Nanobody mutations against a protein-tyrosine-phosphatase

The target is a protein-tyrosine-phosphatase from Parahaliea: MKLTELFGFRRPPDYSVLLVCRANLCRSPMAQLMLAEVLRRKGMQNACRVASAGTEVTVAGRLMDPRASRVLAAKGIPLSRVKSRGICAEDFRRHRMILGLDRRVTARLRDRAPDDLEGRVADLSQFGCTAPEIPDPYYGTEAGFVRVYDLLLPVMESLADQLRREIQV

The starting nanobody, numbered sequentially rather than by an antibody scheme: EVQLQASGGGLVQAGGSLRLSCAASRSGFIIHERGWYRQAPGKQRELVASIRTSGKTKYPDSVKGRFAISRDNAENTVYLQMNSLKPEDTAVYYCNTISFFDRQFWGQGTQVTVSS

Predicted starting complex, target first:
């Protein structure tokens, strides 16, 4: 067996999903942690990298909104120290799928993507989302974050099912 | 699995037109791109046309302006309209579908023969 074949076999396919909202403080950190847990429950925690970013991040390095973390904890989703960051050009090369969590974010992603990589941008319609957008809960109450959780869950499950089929785990 | 069924090939005189269609089965895969490729005897398979979910299309110079890809999402079908056909367009034409994670699914080829 050649060394390149051995290295290729030991290095799994570069499956990586980036979840993107506006500020990377509420929706996309929730989606990231929810997808990571859905994948873990399917035995896929090492088969696909999950990350998040924002299109309009003014202050990087912030932890998610405490209301988001409380909702995730109440739903049994393990928390981690996801820190806010802005999307950059390298993200389009690094991530095979870049999912915009609302129509405006998706449009921004398609405008910013290199021409040969714009096909990596996905939107919620591709996952059968009954609400065409995940509303920004920032200016509301914790009930808004529960609503975001409820809207995101079927999308994360659908995405995980697609990833399982793609990876054949 | 995505099952692809291509049709519409045949014999046509130079300058004529043909329309190929490719119906895809429903599957659990999210599709980001669909395309048509061709392979002439002794040659490598080459892209003829592609269309992304965004609607963006791509054509090589050899067919640009003569061939057009389109889709009908309700019928899960893509089409290749081939106009001003030349003998050098003679090939087996294959449709494909590419999932978001670059899994490729190929249909059986359909022969296109352009007589001079």
């Amino acid at each position: 067996m050649k060394l390149t074949e051995l290295f290729g076999f030991r290095r799994p396919p570069d499956y990586s999903v980036l979840l993107v909202c506006r500020a990377n403080l509420c929706r996309s950190p929730m989606a990231q942690l929810m997808l990571a847990e859905v994948l873990r429950r399917k035995g896929m925690q090492n088969a696909c990298r999950v990350a998040s970013a924002g299109t309009e991040v003014t202050v990087a390095g912030r932890l998610m909104d405490p209301r988001a973390s409380r909702v995730l904890a109440a739903k049994g989703i393990p928390l981690s120290r996801v820190k806010s960051r802005g999307i950059c050009a390298e993200d389009f090369r690094r991530h095979r799928m870049i999912l915009g969590l609302d129509r405006r974010v998706t449009a921004r992603l398609r405008d910013r993507a290199p021409d040969d990589l714009e096909g990596r941008v996905a939107d919620l319609s591709q996952f059968g989302c009954t609400a065409p957008e995940i509303p920004d809960p920032y200016y509301g109450t914790e009930a808004g974050f529960v609503r975001v959780y409820d809207l995101l869950l079927p999308v994360m499950e659908s995405l995980a099912d697609q990833l399982r089929r793609e990876i054949q785990v | 699995e995505v099952q692809l069924q291509a049709s519409g090939g045949g014999l046509v005189q130079a300058g004529g037109s043909l329309r190929l269609s490719c119906a895809a089965s429903r599957s659990g895969f999210i599709i980001h791109e669909r395309g048509w490729y061709r392979q002439a005897p002794g040659k490598q398979r080459e892209l003829v046309a592609s269309i992304r979910t965004s609607g963006k299309t791509k054509y090589p110079d050899s067919v640009k302006g003569r061939f057009a890809i389109s889709r009908d999402n309700a019928e899960n079908t893509v089409y290749l309209q081939m106009n001003s056909l030349k003998p050098e367009d003679t090939a087996v034409y294959y449709c494909n579908t590419i999932s978001f994670f670059d899994r490729q699914f190929w249909g059986q080829g359909t022969q296109v023969t352009v007589s001079s």

All structures and binding effects described here are computed, not measured.

1. The first round puts valine in place of the nanobody's Ile30, a CDR1 residue that rests against target Gln126, Phe127 and Gln162 and hydrogen-bonds to Gln162 through its backbone. Computed binding goes up. Valine keeps all these contacts, so they do not explain the gain, though a smaller branched side chain may fit more easily. This design becomes the reference, the best so far, on which further mutations are made.

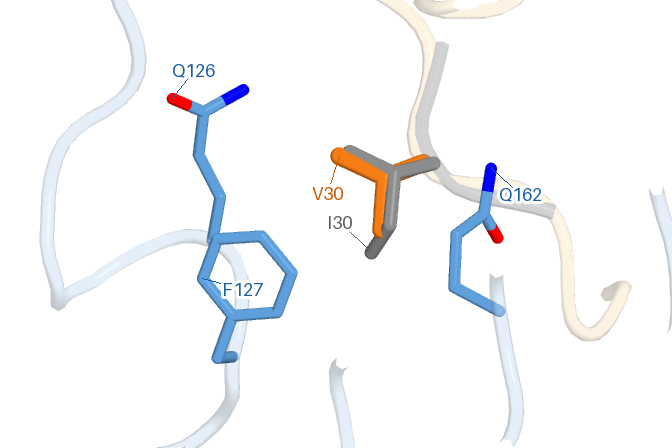
Valine in place of Ile30 beside target Gln126, Phe127 and Gln162, with the old side chain gray, the new one orange and target residues blue. Here and below, any dashes link polar atoms that lie close in one sampled model; the text follows the consensus of the predictions, so the two can differ.

2. Serine goes in place of His32, threonine in place of Arg52 in CDR2, and glycine in place of Asp102 in CDR3. His32 lies against target Gly119, Arg52 bonds to the Asp115 backbone and forms a salt bridge with Glu118, and Asp102 pairs with Arg96. The variant is predicted to bind better and becomes the reference. Thr52 hydrogen-bonds to Glu118 and sits on Gly119, while Ser32 and Gly102 make little contact. Binder Lys56 settles against target Asp115 and Glu118, so smaller side chains may allow a closer fit that outweighs the lost salt bridges.

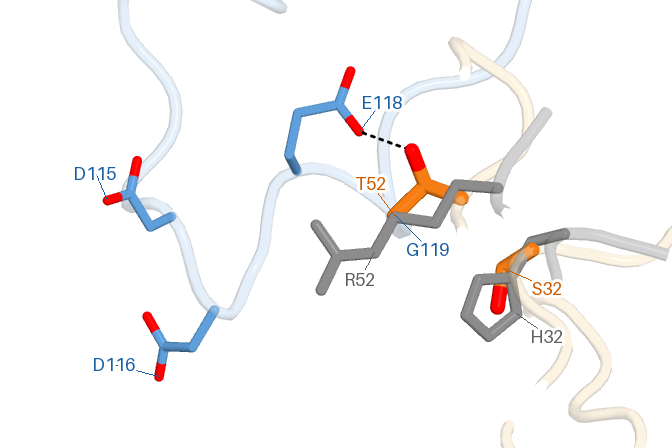
Threonine in place of Arg52 and serine in place of His32, with target Asp115, Glu118 and Gly119.

3. In CDR3, aspartate goes in place of Phe101 and leucine in place of Arg103. Phe101 nestles among target Tyr15, Val17, Arg96, Met97, Leu163 and Glu166, and Arg103 leans on Glu166. Computed binding goes down sharply, and the reference stays. No reliable bound arrangement emerges. A charged carboxylate probably suits this largely hydrophobic pocket poorly, although the loss of Arg103 may contribute.

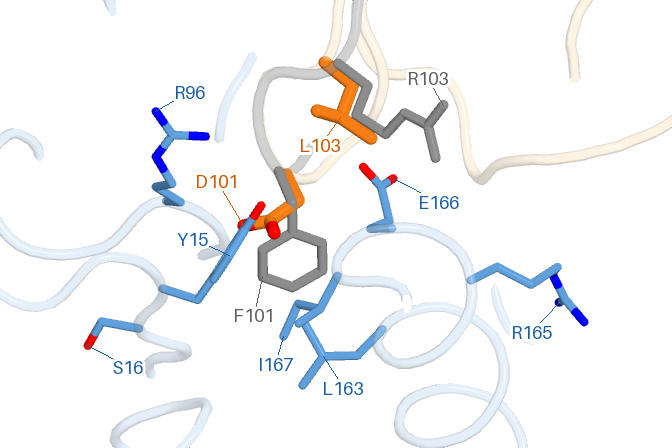
Aspartate in place of Phe101 and leucine in place of Arg103, laid onto the reference's pose near target Tyr15, Arg96, Leu163 and Glu166.

4. This round tries arginine in place of Gly28, whose backbone bonds to target Arg165, and tyrosine in place of Phe29, which lies over Arg165 and Glu166. The modelled interaction is about the same, so neither is kept. Arg28 retains the backbone bond and adds side-chain contact with Arg165, while Tyr29 sits much as phenylalanine does. This part of CDR1 seems to tolerate extra bulk without profiting from it.

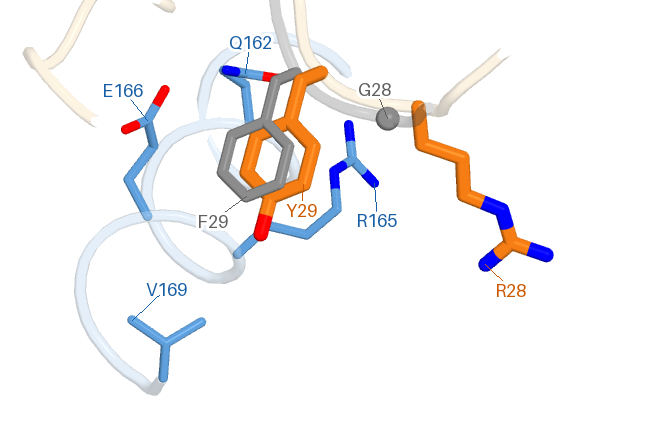
Tyrosine in place of Phe29 and arginine in place of Gly28, with target Arg165 and Glu166.

5. Next come threonine in place of Val30, which touches target Gln126, Phe127 and Gln162, and tyrosine in place of Ser54, which touches Arg110 and hydrogen-bonds to Glu118. The pair is predicted to diminish binding and is dropped. Thr30 adds hydrogen bonding to Gln162, and Tyr54 bonds to the Glu118 backbone, but binder Thr52 loses its hold on Glu118 and Gly119. The large ring may disturb CDR2, or a hydroxyl may be unwelcome beside target Phe127.

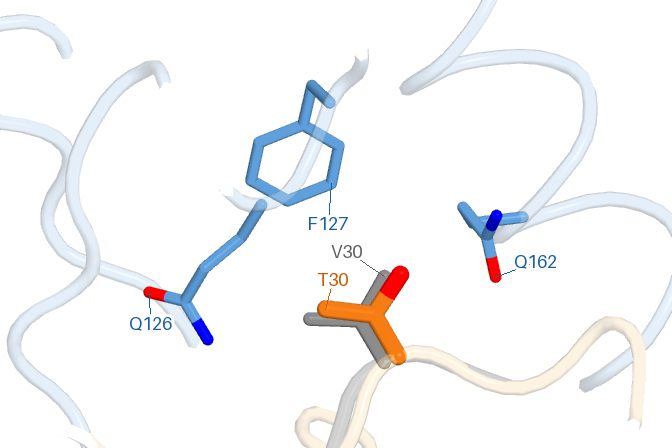
Threonine in place of Val30, with target Gln126, Phe127 and Gln162.

6. Histidine in place of Phe101, which fills the pocket around target Tyr15, Met97 and Leu163, comes with glycine in place of Arg103, which touches Glu166. The variant is predicted to bind far worse and is set aside. Its position on the target is uncertain. Histidine is aromatic but smaller and more polar than phenylalanine, so it may fill the pocket badly. As in round 3, though, Arg103 changes too.

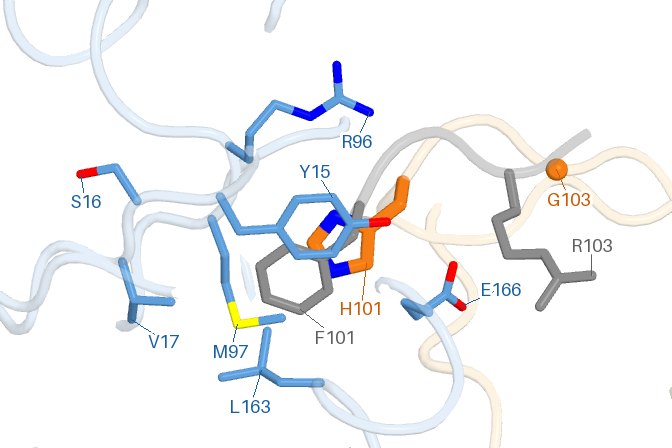
Histidine in place of Phe101 and glycine in place of Arg103, with target Tyr15, Val17, Met97, Leu163 and Glu166.

7. The mutations are valine in place of Ile31, tryptophan in place of Phe100 and proline in place of Gly102. Phe100 lies against target Met97, Arg120, Val121, Ala122 and Gln126, while Ile31 only grazes Gln126 and Gly102 brushes Arg96 and Glu166. The modelled interaction gets much weaker, leaving the reference unchanged. With no dependable model of the complex, the cause is open: tryptophan may be too wide, or proline may forbid a backbone shape that CDR3 needs.

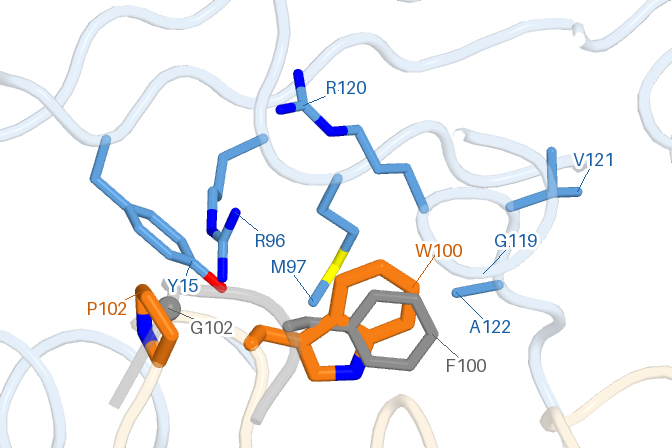
Tryptophan in place of Phe100 and proline in place of Gly102, with target Arg96, Met97, Arg120, Val121 and Ala122.

8. CDR1 receives lysine in place of Phe29, serine in place of Val30 and tryptophan in place of Ile31. Phe29 covers target Arg165 and Glu166, Val30 meets Gln126, Phe127 and Gln162, and Ile31 skims Gln126. Computed binding goes down steeply, and none is retained. The nanobody finds no well-defined placement. Removing neighbouring hydrophobic contacts while putting a positive charge near target Arg165 plausibly unseats the loop.

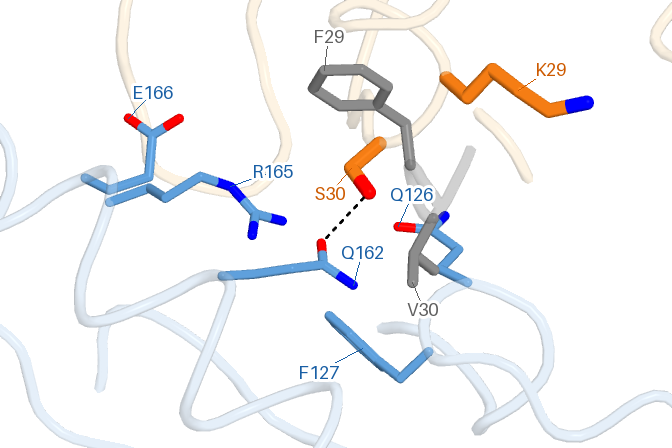
Serine in place of Val30 and lysine in place of Phe29, with target Phe127, Gln162, Arg165 and Glu166.

9. Here tyrosine goes in place of Ser32, tryptophan in place of Thr53 and aspartate in place of Ser99. Ser32 lightly touches target Gly119, Thr53 grazes Arg110 and Gln126, and Ser99 hydrogen-bonds to Glu166. These mutations are predicted to diminish binding greatly and are discarded. No trustworthy complex results. Asp99 would face a like charge in target Glu166, and the new rings could crowd the interface.

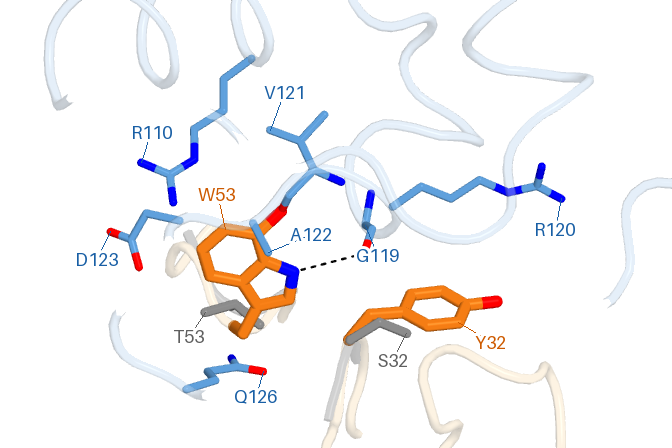
Tryptophan in place of Thr53 and tyrosine in place of Ser32, with target Arg110, Gly119 and Gln126.

10. Histidine returns in place of Ser32, which is just within reach of target Gly119, and arginine in place of Thr52, which bonds to Glu118 and rests on Gly119. The modelled interaction gets far weaker, so the reference stands. His32 bonds to the Gly119 backbone and Arg52 regains its salt bridge with Glu118, but binder Lys56 loses its contacts with Asp115 and Glu118. Since Gly102 is still present, the smaller pair at 32 and 52 probably matters to the gain in round 2.

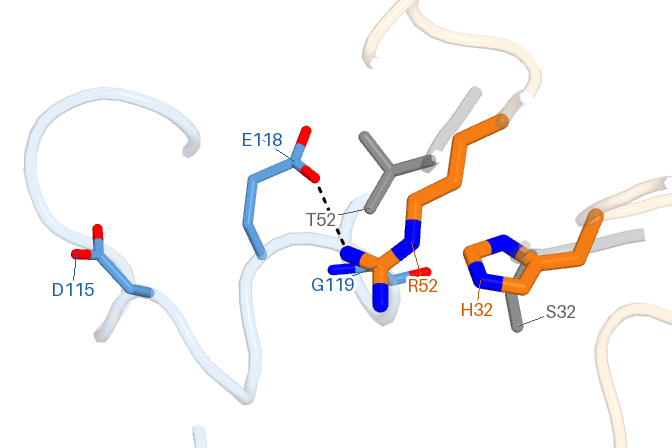
Arginine in place of Thr52 and histidine in place of Ser32, with target Asp115, Glu118 and Gly119.

11. Tyrosine goes in place of both Thr53, which scarcely reaches target Arg110 and Gln126, and Phe100, which lies against Met97, Arg120, Val121, Ala122 and Gln126. This is predicted to boost binding, and the variant becomes the reference. Tyr53 rests on Gln126 and hydrogen-bonds to Ser125. Tyr100 preserves the ring's packing and adds hydrogen bonds to Gln126 and the Val121 backbone. Both sites seem to suit a ring with a polar tip, though their contributions cannot be separated.

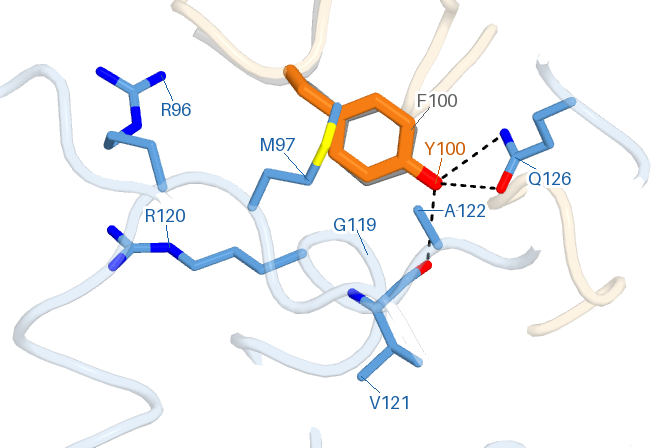
Tyrosine in place of Phe100, with target Met97, Arg120, Val121, Ala122 and Gln126.

12. Glutamate in place of Ile98, which has no lasting contact with the target, accompanies threonine in place of Ser99, which hydrogen-bonds to target Glu166. Computed binding is essentially unchanged, and the pair is not adopted. Glu98 forms a salt bridge with Arg96, and Thr99 adds packing to the Glu166 bond, while binder Arg103 leaves Glu166. The gains and losses may cancel, and exposed salt bridges often contribute little because water competes for the charges.

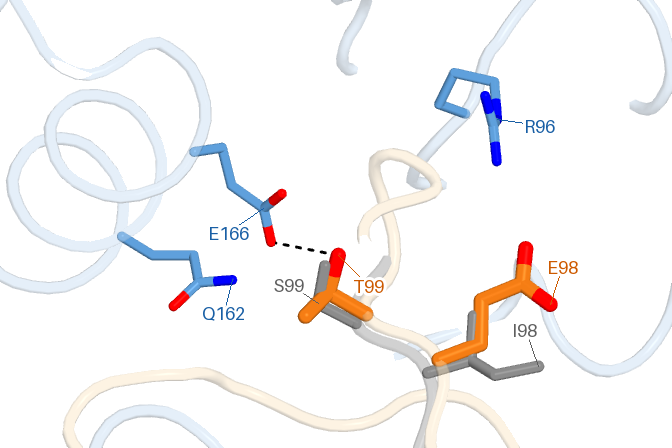
Threonine in place of Ser99 and glutamate in place of Ile98, with target Arg96 and Glu166.

13. Threonine again goes in place of Ser99, the partner of target Glu166, now with methionine in place of Arg34, a CDR1 residue with no steady target contact. The modelled interaction gets stronger, making this the reference. Thr99 both bonds to and presses against Glu166, Met34 stays off the target, and binder Tyr100 lets go of Val121. The contacts do not settle the cause: Met34 might help shape the loops, or Glu98 might have masked a benefit from threonine in round 12.

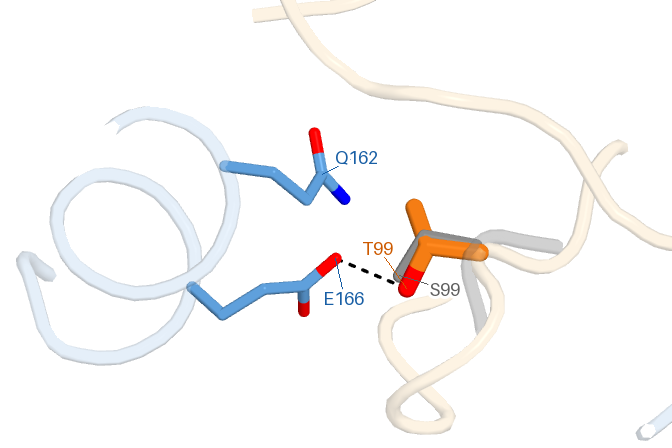
Threonine in place of Ser99, with target Gln162 and Glu166.

14. This round places glutamate in place of Ile31, whose backbone now bonds to target Gln126, and tyrosine in place of Phe101, which contacts Tyr15, Val17, Arg96, Met97, Gln162, Leu163 and Glu166. The design is predicted to bind much worse and is not kept. Tyr101 hydrogen-bonds to Gln162 but leaves Tyr15, Val17 and Arg96. Glu31 makes no steady contact, and CDR1 loses its backbone bonds to Arg165 and Gln162. The hydroxyl may shift the ring within the pocket, or the new charge may dislodge CDR1.

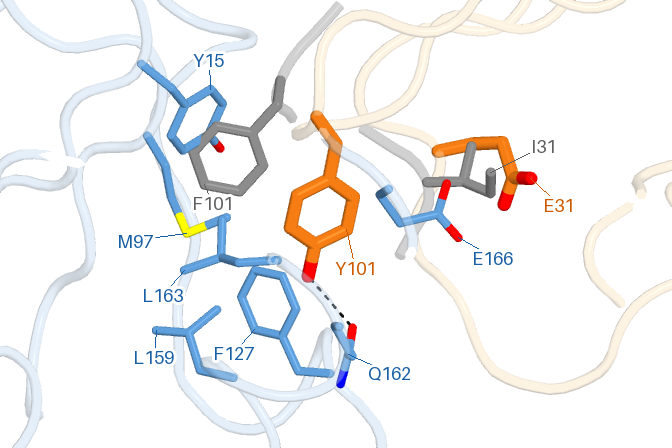
Tyrosine in place of Phe101 and glutamate in place of Ile31, with target Tyr15, Met97, Gln162 and Leu163.

15. Arginine goes in place of Tyr53, which lies on target Asp123 and Gln126 and bonds to Ser125, and leucine in place of Phe101, the pocket residue beside Val17, Met97 and Leu163. Computed binding goes down, and the reference holds. Arg53 keeps the Ser125 bond and pairs with Asp123, but approaches the positive Arg110. Leu101 no longer reaches Val17, Met97 or Gln162. Charge repulsion and an underfilled pocket are both plausible costs.

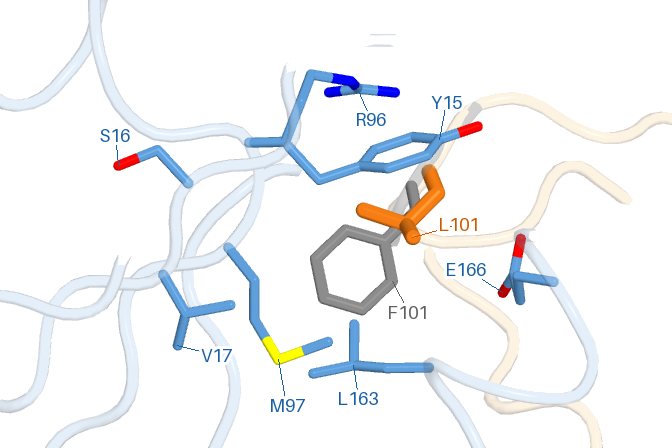
Leucine in place of Phe101, with target Tyr15, Val17, Met97 and Leu163.

16. Serine in place of Phe29, which covers target Arg165 and Glu166, is combined with tyrosine in place of Thr99, which bonds to and rests on Glu166. The combination is predicted to diminish binding severely and is dropped. Ser29 hydrogen-bonds to Arg165 but gives up the ring's packing, and Tyr99 touches Glu166 without bonding to it. This target helix appears to favor a broad side chain at binder position 29 and a short hydroxyl-bearing one at 99.

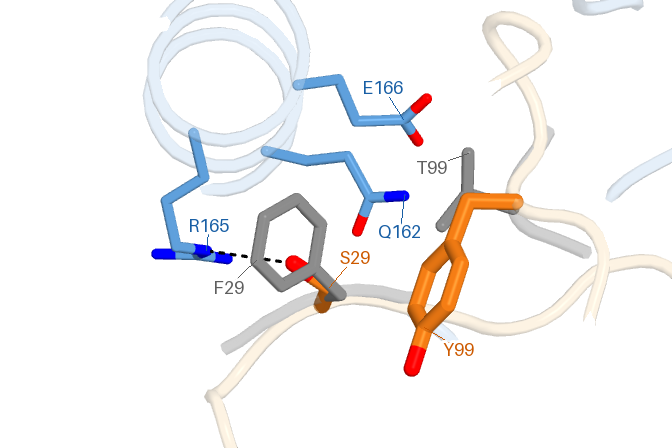
Serine in place of Phe29 and tyrosine in place of Thr99, with target Arg165 and Glu166.

17. Proline goes in place of Ile31, with its backbone bond to target Gln126, and arginine in place of Thr52, which contacts Glu118 and Gly119. The modelled interaction gets weaker, so neither carries forward. Pro31 keeps the backbone bond, and Arg52 bonds to the Asp115 backbone and pairs with Glu118. As in round 10, binder Lys56 stops resting on Asp115, suggesting that arginine competes with its neighbour, though proline may also carry a cost.

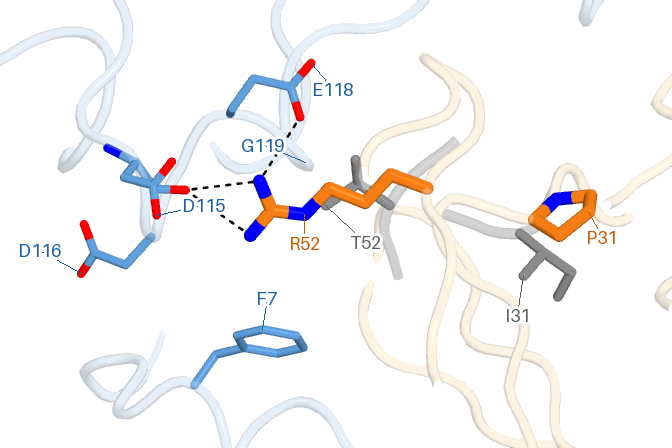
Arginine in place of Thr52 and proline in place of Ile31, with target Asp115, Glu118 and Gly119.

18. The mutations are lysine in place of Gly28, asparagine in place of Ser32 and glutamate in place of Tyr53. The Gly28 backbone bonds to target Arg165, Ser32 bonds to the Gly119 backbone, and Tyr53 contacts Asp123, Ser125 and Gln126. The variant is predicted to bind far worse, and the reference remains. Lys28 and Asn32 preserve their predecessors' bonds. Glu53 pairs with Arg110 but sits near the negative Asp123 and loses Ser125, while binder Thr52 loses its Glu118 bond. Together with round 15, this suggests that either charge at position 53 meets a repelling neighbour.

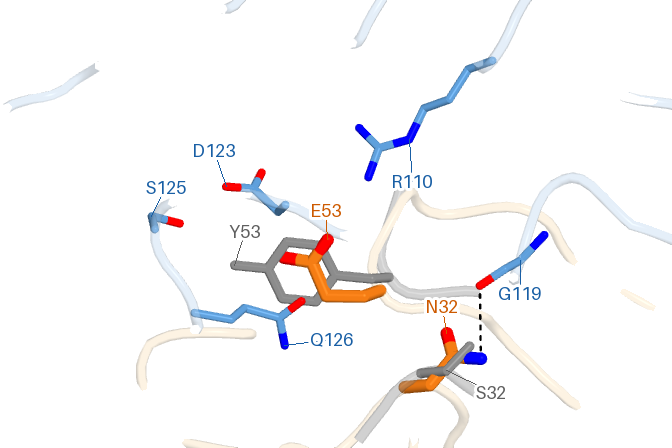
Glutamate in place of Tyr53 and asparagine in place of Ser32, with target Arg110, Gly119, Asp123 and Ser125.

The best design is the reference from round 13, which is predicted to bind far better than the start and has a confidently modelled interface. It carries Val30, Ser32, Met34, Thr52, Tyr53, Thr99, Tyr100 and Gly102.

Its sequence is: EVQLQASGGGLVQAGGSLRLSCAASRSGFVISEMGWYRQAPGKQRELVASITYSGKTKYPDSVKGRFAISRDNAENTVYLQMNSLKPEDTAVYYCNTITYFGRQFWGQGTQVTVSS

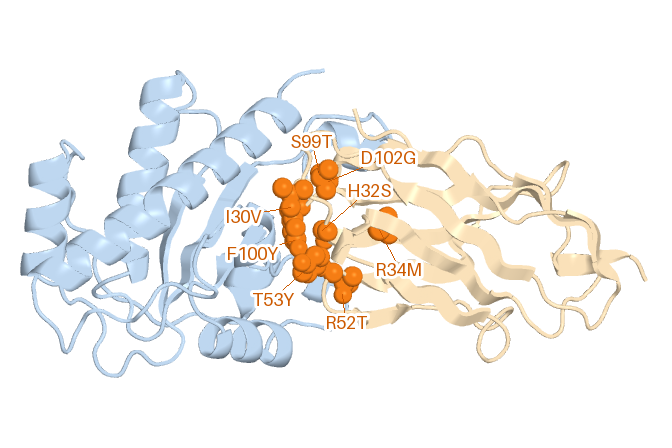
The whole final complex, with the target pale blue, the binder pale orange and side chains that differ from the start as orange spheres.

The predictions favor an interface built on aromatic side chains: binder Phe101 in the pocket around target Tyr15, Val17, Met97 and Leu163, Tyr100 against Met97, Arg120, Ala122 and Gln126, and Tyr53 at Ser125 and Gln126. In CDR1 they favor a ring at 29 over target Arg165 and Glu166, and a compact hydrophobic residue at 30 beside Phe127. Small hydroxyl-bearing residues suit binder positions 32, 52 and 54 near target Glu118 and Gly119, apparently leaving room for binder Lys56 to reach Asp115, and also suit position 99 opposite Glu166.

The predictions argue against replacing binder Phe101, putting a charge at 53, restoring arginine at 52, or adding large rings at 32, 54 or 99. Most of these preferences are inferred from mutations made in combination. Across the rounds, a new salt bridge or hydrogen bond often fails to raise computed binding when existing contacts are disturbed.